# A nanobody against a bacterial ABM domain

The target was a bacterial protein containing an ABM domain. The binding site was mostly helical, formed by target residues Asp23, Val24, Pro27, Ala28, Gln30, Val31, Glu71, Asn75, Ala78, Asp80, Glu81, Val84 and Lys88, with Gln32 and Glu33 in a loop.

Target sequence: MLLQIYFKVSDENGRAFEEMFRDVYVPAMQVQEGYIGSRLLRLFSPEMHSEISARNTEFNYQMNLVFDTEENRRNWAASDEHSVAFPKAQALAEDVAWRAYDVAEEDSFK

Starting nanobody (VHH): QVQLVETGGGLVQAGGSLRLSCVASGGTFSDYRFGWFRQAPGKERDFVAGIARNGRATYYQDSVKGRFTISRDNAKNTVYLQMNSLKPEDTAVYYCKARKGGTRYSDEDGIVWGRGTLVTVSS

Predicted complex (target, then binder):
Amino acid sequence: MLLQIYFKVSDENGRAFEEMFRDVYVPAMQVQEGYIGSRLLRLFSPEMHSEISARNTEFNYQMNLVFDTEENRRNWAASDEHSVAFPKAQALAEDVAWRAYDVAEEDSFK
Amino acid sequence: QVQLVETGGGLVQAGGSLRLSCVASGGTFSDYRFGWFRQAPGKERDFVAGIARNGRATYYQDSVKGRFTISRDNAKNTVYLQMNSLKPEDTAVYYCKARKGGTRYSDEDGIVWGRGTLVTVSS
């Protein structure tokens, strides 16, 4: 399963947010059952979005979190380590939202 | 159910070191992930450190990161907390917590606590 978490982060906090993901959020997930992996994504500039006709959003950062099951993702969300890590991510952001997905199909092109 | 007994607490001067041990019995040790918590007088019990079932991943509260090390020895059914550069604010009762893998985190049947061991750090 995939959880997408959207963050609105000021330009001033951008570097601190990326360092927090690496140094705080990733280690907290690595101790969890069923954690597979994650990515932190930075939104392209508004100029770059215009060039590709992409829709704009105020959420300039996105975490993609992958767990083997929704149960284990819920175990992560309720974990002691999450209770320490998530407030630090929130403290660097002006807004937070999320969506969860089942992976319907997958391809790995070499 | 696993049973947990903490040892290694005591009185130590600031800047000193202690090693806490949590011995697990009555279960399959490798089925569990472990954490250390502490409770100072008049405060809530706070997270200190966690370790994965396979022992490869660890996590620490910021106030102890770089000073404390959690580890596990599956052959001895023991979890350790190595505490270095101790400060008076580290004074607390330290508790070992176990959670069986594959259980809901909120499920009390999957959680086991030790009795605690007192650590006193004098200035």

All structures and effects described here came from computation, and none was measured in an experiment. Residues are numbered sequentially along each chain, not by an antibody scheme. At each step, a script made one change to the template, meaning the best design up to that point.

## CDR2, CDR3 and the target's acidic residues

Step 1, R53Y in CDR2, was predicted to weaken binding. The binder's Arg53 had packed against target Glu33 and formed a salt bridge with it. The tyrosine variant could not be docked with confidence, so its contacts were unknown, but losing the charge pair was a plausible cause. The template kept arginine.

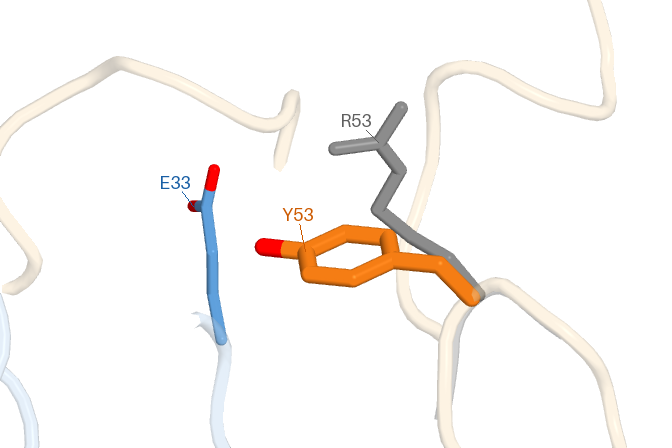
R53Y beside target Glu33, with the old side chain in gray, the new one in orange and target residues in blue. Only one of the repeated predictions is pictured each time, with dashes for its possible hydrogen bonds; a bond that most other predictions lack is treated as absent in the text.

In step 2, G50L in CDR2 ranked lower and was dropped. The binder's Gly50 had only grazed target Val31 and Glu81. No reliable pose emerged for leucine, which may have been too bulky for the space beside those residues.

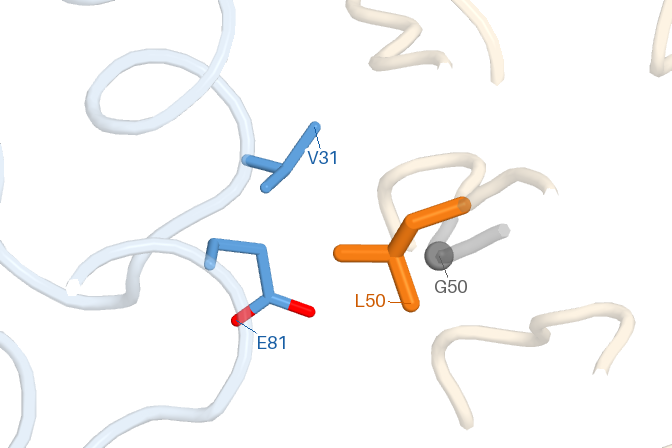
G50L with target Val31 and Glu81.

Step 3 made K97N in CDR3, a predicted loss. The binder's Lys97 had formed a salt bridge with target Asp80, which a shorter, neutral asparagine could not reproduce. That probably contributed, although the variant's placement was too uncertain to inspect. Lysine stayed.

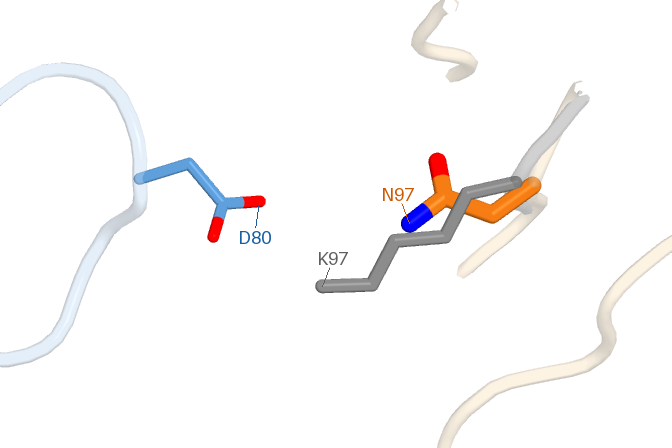
K97N, laid onto the earlier design's pose, with target Asp80.

## The patch around target Val31 and the neighbouring loop

With Y59F in CDR2, step 4, the modelled interface improved greatly. The binder's Tyr59 had rested on target Pro27, Ala28, Val31, Glu81 and Val84. Phenylalanine held all of these and also reached Val24, while elsewhere the binder's Arg104 came into contact with target Glu71. The patch under the ring was mostly nonpolar and the tyrosine hydroxyl had shown no hydrogen bond to the target, so removing it probably avoided the cost of burying an unpaired polar group. This variant became the template.

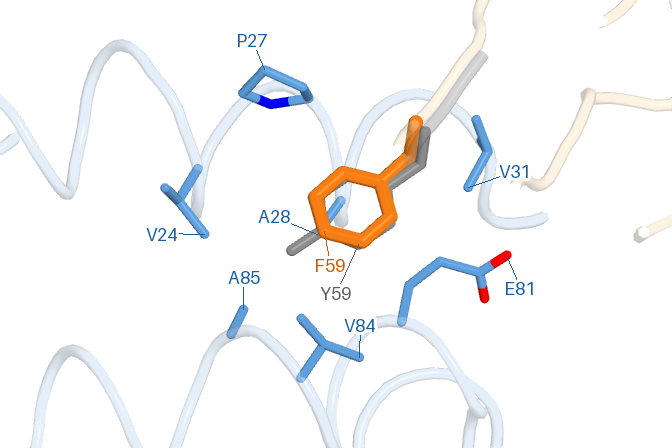
Y59F among target Val24, Pro27, Ala28, Val31, Glu81, Val84 and Ala85.

Step 5, G101V in CDR3, was predicted to strengthen binding. The binder's Gly101 had made no lasting contact, whereas valine packed against target Glu33. The binder's Arg33 also exchanged its hydrogen bond to target Gln32 for one to the backbone of Val31. The gain could have come from the added packing, that rearrangement, or a less flexible loop once glycine was gone. Val101 joined Phe59 in the template.

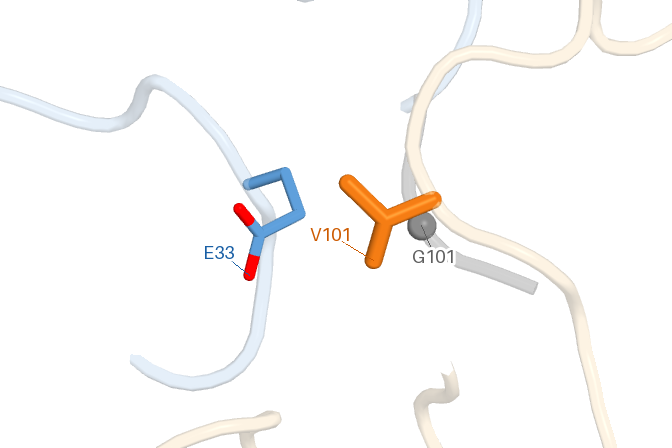
G101V next to target Glu33.

A57S in CDR2, step 6, left the ranking about level. Like the binder's Ala57, serine lay against target Gln30 and Val31, and it added a hydrogen bond to the Gln30 backbone. That bond may only have repaid the cost of taking the hydroxyl out of water. Alanine was retained.

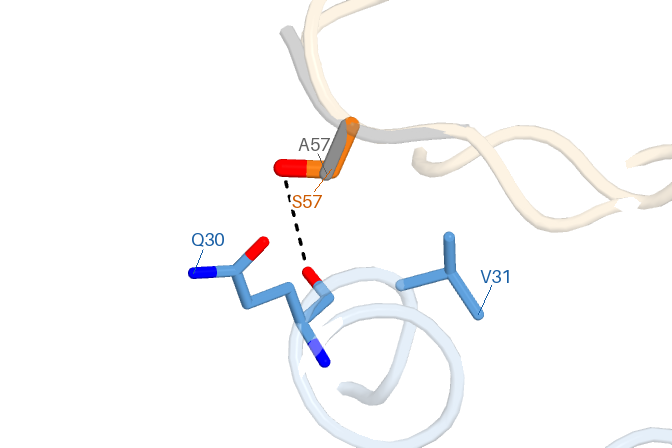
A57S against target Gln30 and Val31.

Step 7 introduced F59Y, and the modelled interface deteriorated sharply. Restoring the binder's original tyrosine lost the contact with target Val24, although the ring still touched the rest of the patch. This mirrored step 4, now with Val101 present, and supported the inference that the hydroxyl suited these surroundings poorly. The template kept Phe59.

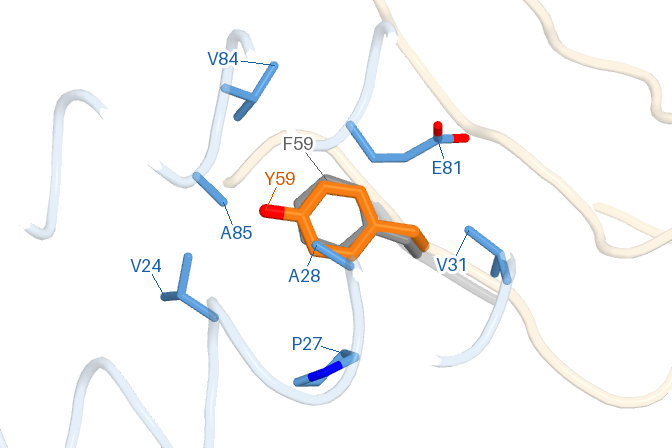
F59Y among target Val24, Pro27, Ala28, Val31, Glu81, Val84 and Ala85.

## CDR1 and CDR3 along the target helices

In step 8, R33Q in CDR1 brought a large predicted loss and was discarded. The binder's Arg33 had packed on target Val31, hydrogen-bonded to its backbone and formed a salt bridge with Glu81. Glutamine merely brushed Val31 and Gln32. It was polar, but apparently lacked the reach and charge to take over these roles.

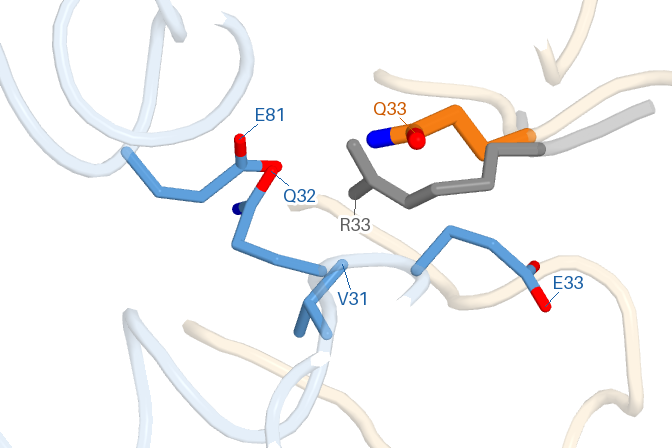
R33Q with target Val31, Gln32, Glu33 and Glu81.

Step 9, Y105Q in CDR3, made little difference to predicted binding. In the template, the binder's Tyr105 packed on target Asn75 and Ala78, and its backbone hydrogen-bonded to Asn75. Glutamine gave up the Asn75 contacts and lay against Ala78 and Ser79, suggesting that neither the ring nor that bond was essential. With nothing gained, tyrosine stayed.

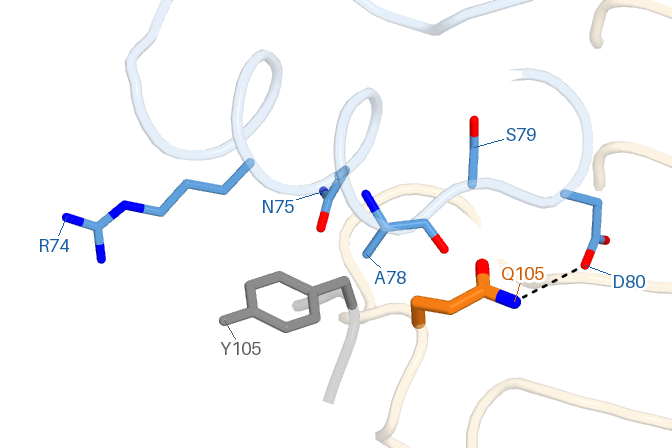
Y105Q near target Arg74, Asn75, Ala78, Ser79 and Asp80.

R33H ranked far lower in step 10. Histidine at this binder position still hydrogen-bonded to target Glu81, but the salt bridge and the Val31 contacts disappeared. A hydrogen bond from a shorter, mostly neutral side chain seemed a poor substitute for arginine, which remained in the template.

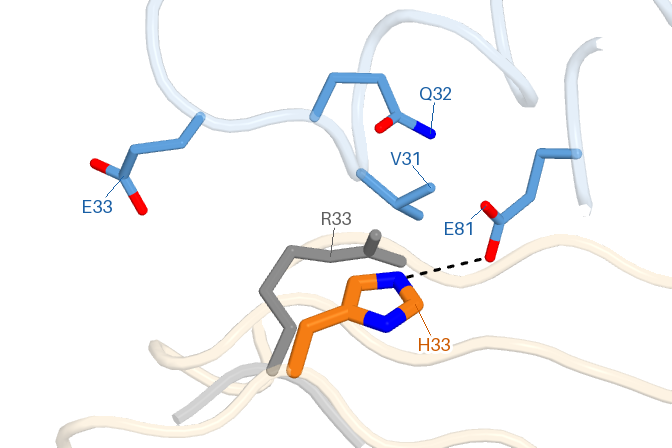
R33H with target Val31, Gln32, Glu33 and Glu81.

Step 11 tested Y105D, which ranked about the same as the template and was not adopted. The binder's aspartate preserved the backbone hydrogen bond to target Asn75 and the packing on Asn75 and Ala78, and added a hydrogen bond to the Ser79 backbone. Even a negative charge was tolerated on this acidic face of the target, perhaps because the position stayed partly exposed to water.

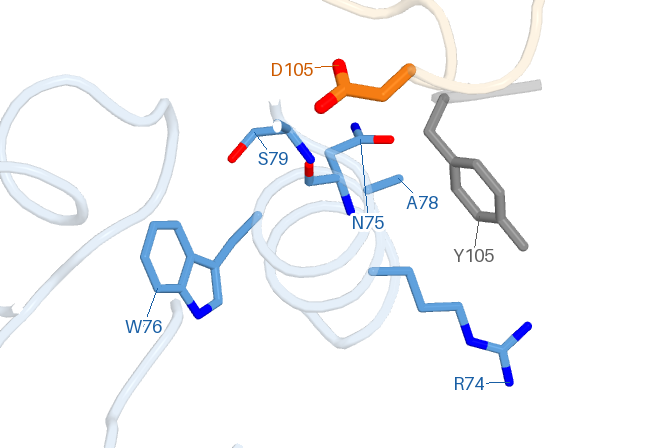
Y105D near target Arg74, Asn75, Trp76, Ala78 and Ser79.

K97L, in step 12, was predicted to weaken binding. The salt bridge from the binder's Lys97 to target Asp80 vanished, and leucine found no persistent contact in its place. Since polar asparagine had also ranked lower, the shared problem was probably the missing positive charge. Lys97 was kept.

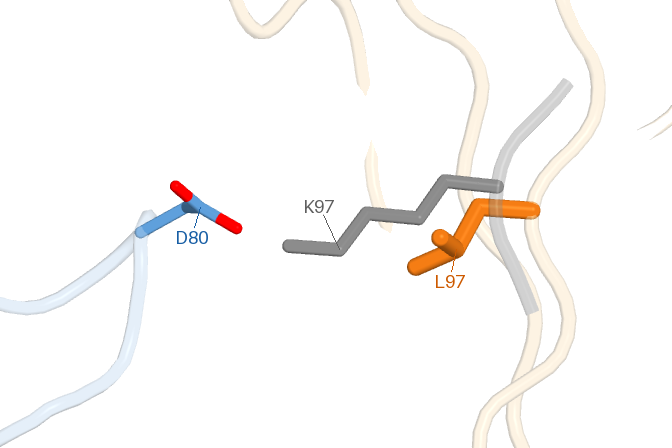
K97L opposite target Asp80.

For V101N, step 13, predicted binding was essentially unchanged. Asparagine packed against target Glu33 just as the binder's valine had. This suggested that the benefit over glycine came from having a modest side chain there, whether polar or nonpolar. The template kept valine.

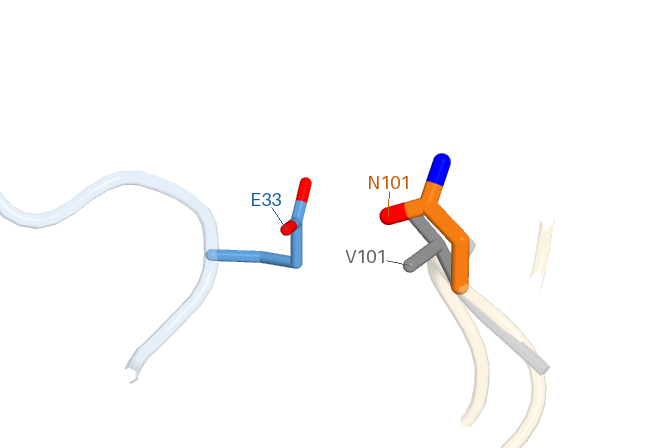
V101N next to target Glu33.

Step 14 made Y105L, with no clear predicted gain or loss. The binder's leucine packed on target Asn75, Ala78 and Ser79 but lacked the backbone hydrogen bond to Asn75. An aliphatic side chain appeared to serve as well as an aromatic or polar one, and the change was not carried forward.

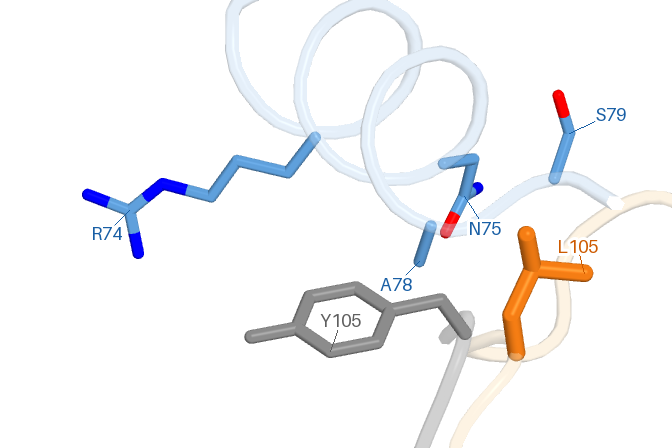
Y105L near target Arg74, Asn75, Ala78 and Ser79.

The modelled interface deteriorated markedly with R33S in step 15. Serine made no stable contact where the binder's arginine had linked target Val31 and Glu81. It was uncharged and presumably too short to reach either, so the template was left as it was.

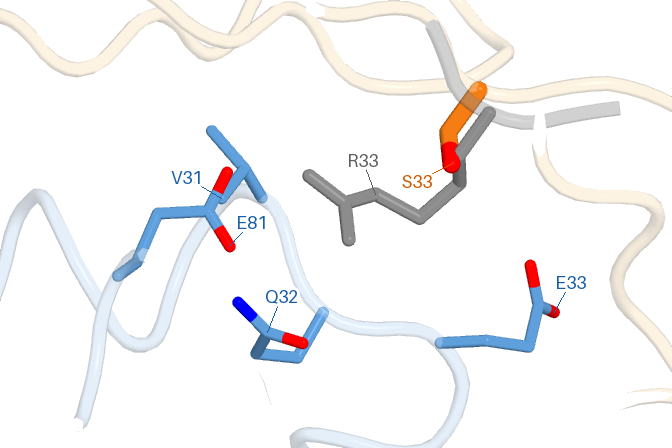
R33S with target Val31, Gln32, Glu33 and Glu81.

In step 16, Y105H ranked roughly level with the template. The binder's histidine kept the backbone hydrogen bond to target Asn75 and the packing on Ala78, but no longer packed on Asn75. As with the other replacements here, the details of the contact seemed to matter little. Tyr105 remained.

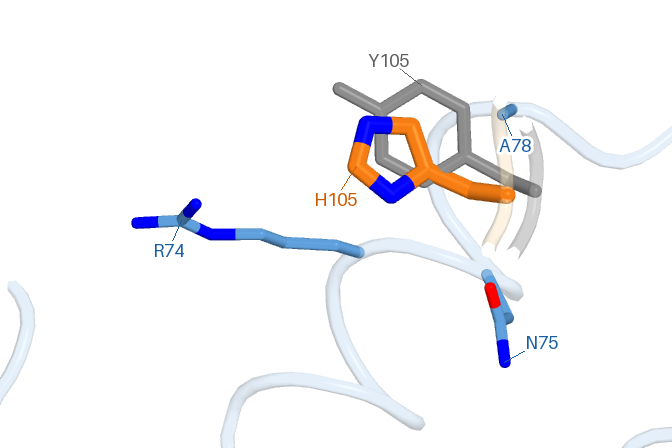
Y105H near target Arg74, Asn75 and Ala78.

Step 17, R33Y, was predicted to weaken binding substantially and was set aside. Despite its size, tyrosine held none of the contacts that the binder's Arg33 had made with target Val31 and Glu81, and established no steady ones of its own. Bulk alone therefore seemed insufficient, pointing to arginine's combination of charge, length and flexibility.

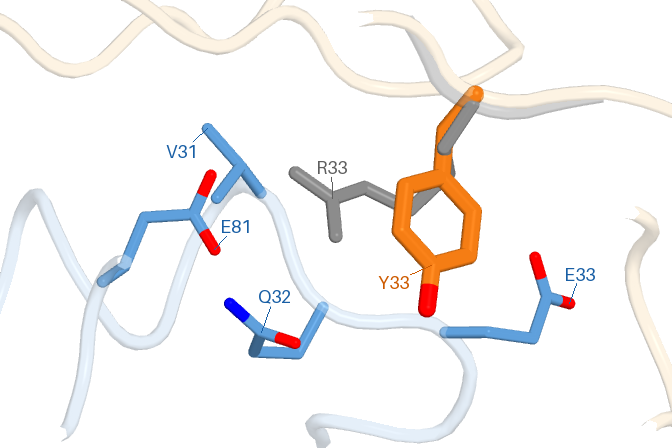
R33Y with target Val31, Gln32, Glu33 and Glu81.

## The interface as a whole

The best design carried Y59F and G101V. It ranked far higher than the starting nanobody, and its interface was predicted with confidence.

Final sequence: QVQLVETGGGLVQAGGSLRLSCVASGGTFSDYRFGWFRQAPGKERDFVAGIARNGRATFYQDSVKGRFTISRDNAKNTVYLQMNSLKPEDTAVYYCKARKVGTRYSDEDGIVWGRGTLVTVSS

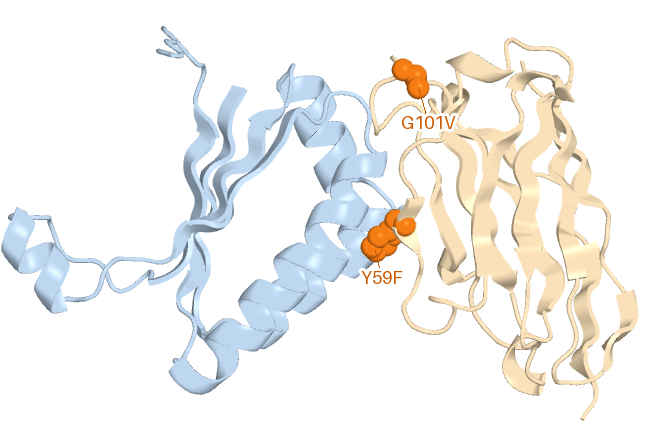
The whole final complex, with the target in pale blue, the binder in pale orange and the side chains that differ from the start as orange spheres.

The predictions favored a nonpolar aromatic ring surrounded by positive charges matched to the target's acidic residues. Binder position 59 was best served by phenylalanine, lying on target Val24, Pro27, Ala28, Val31, Glu81 and Val84. Position 33 called for arginine, which engaged both Val31 and Glu81 and far outranked every replacement tried. Lys97 opposite target Asp80 and Arg53 opposite target Glu33 were also preferred, although the evidence for the latter came from a variant with an uncertain pose.

At binder position 101, a modest side chain against target Glu33 was favored, with valine ahead of glycine and asparagine level with valine. Position 57 accepted alanine or serine, and position 105 tolerated every substitution tested. Other modelled contacts went untested, including binder Phe37 and Phe47 on target Asp80, and the salt bridges from binder Asp62 to target Lys88 and binder Arg104 to target Glu71.

The changes to avoid, according to the predictions, were adding a hydroxyl to the ring at binder position 59, putting a bulky residue such as leucine in place of Gly50, and removing the positive charge at 33, 53 or 97.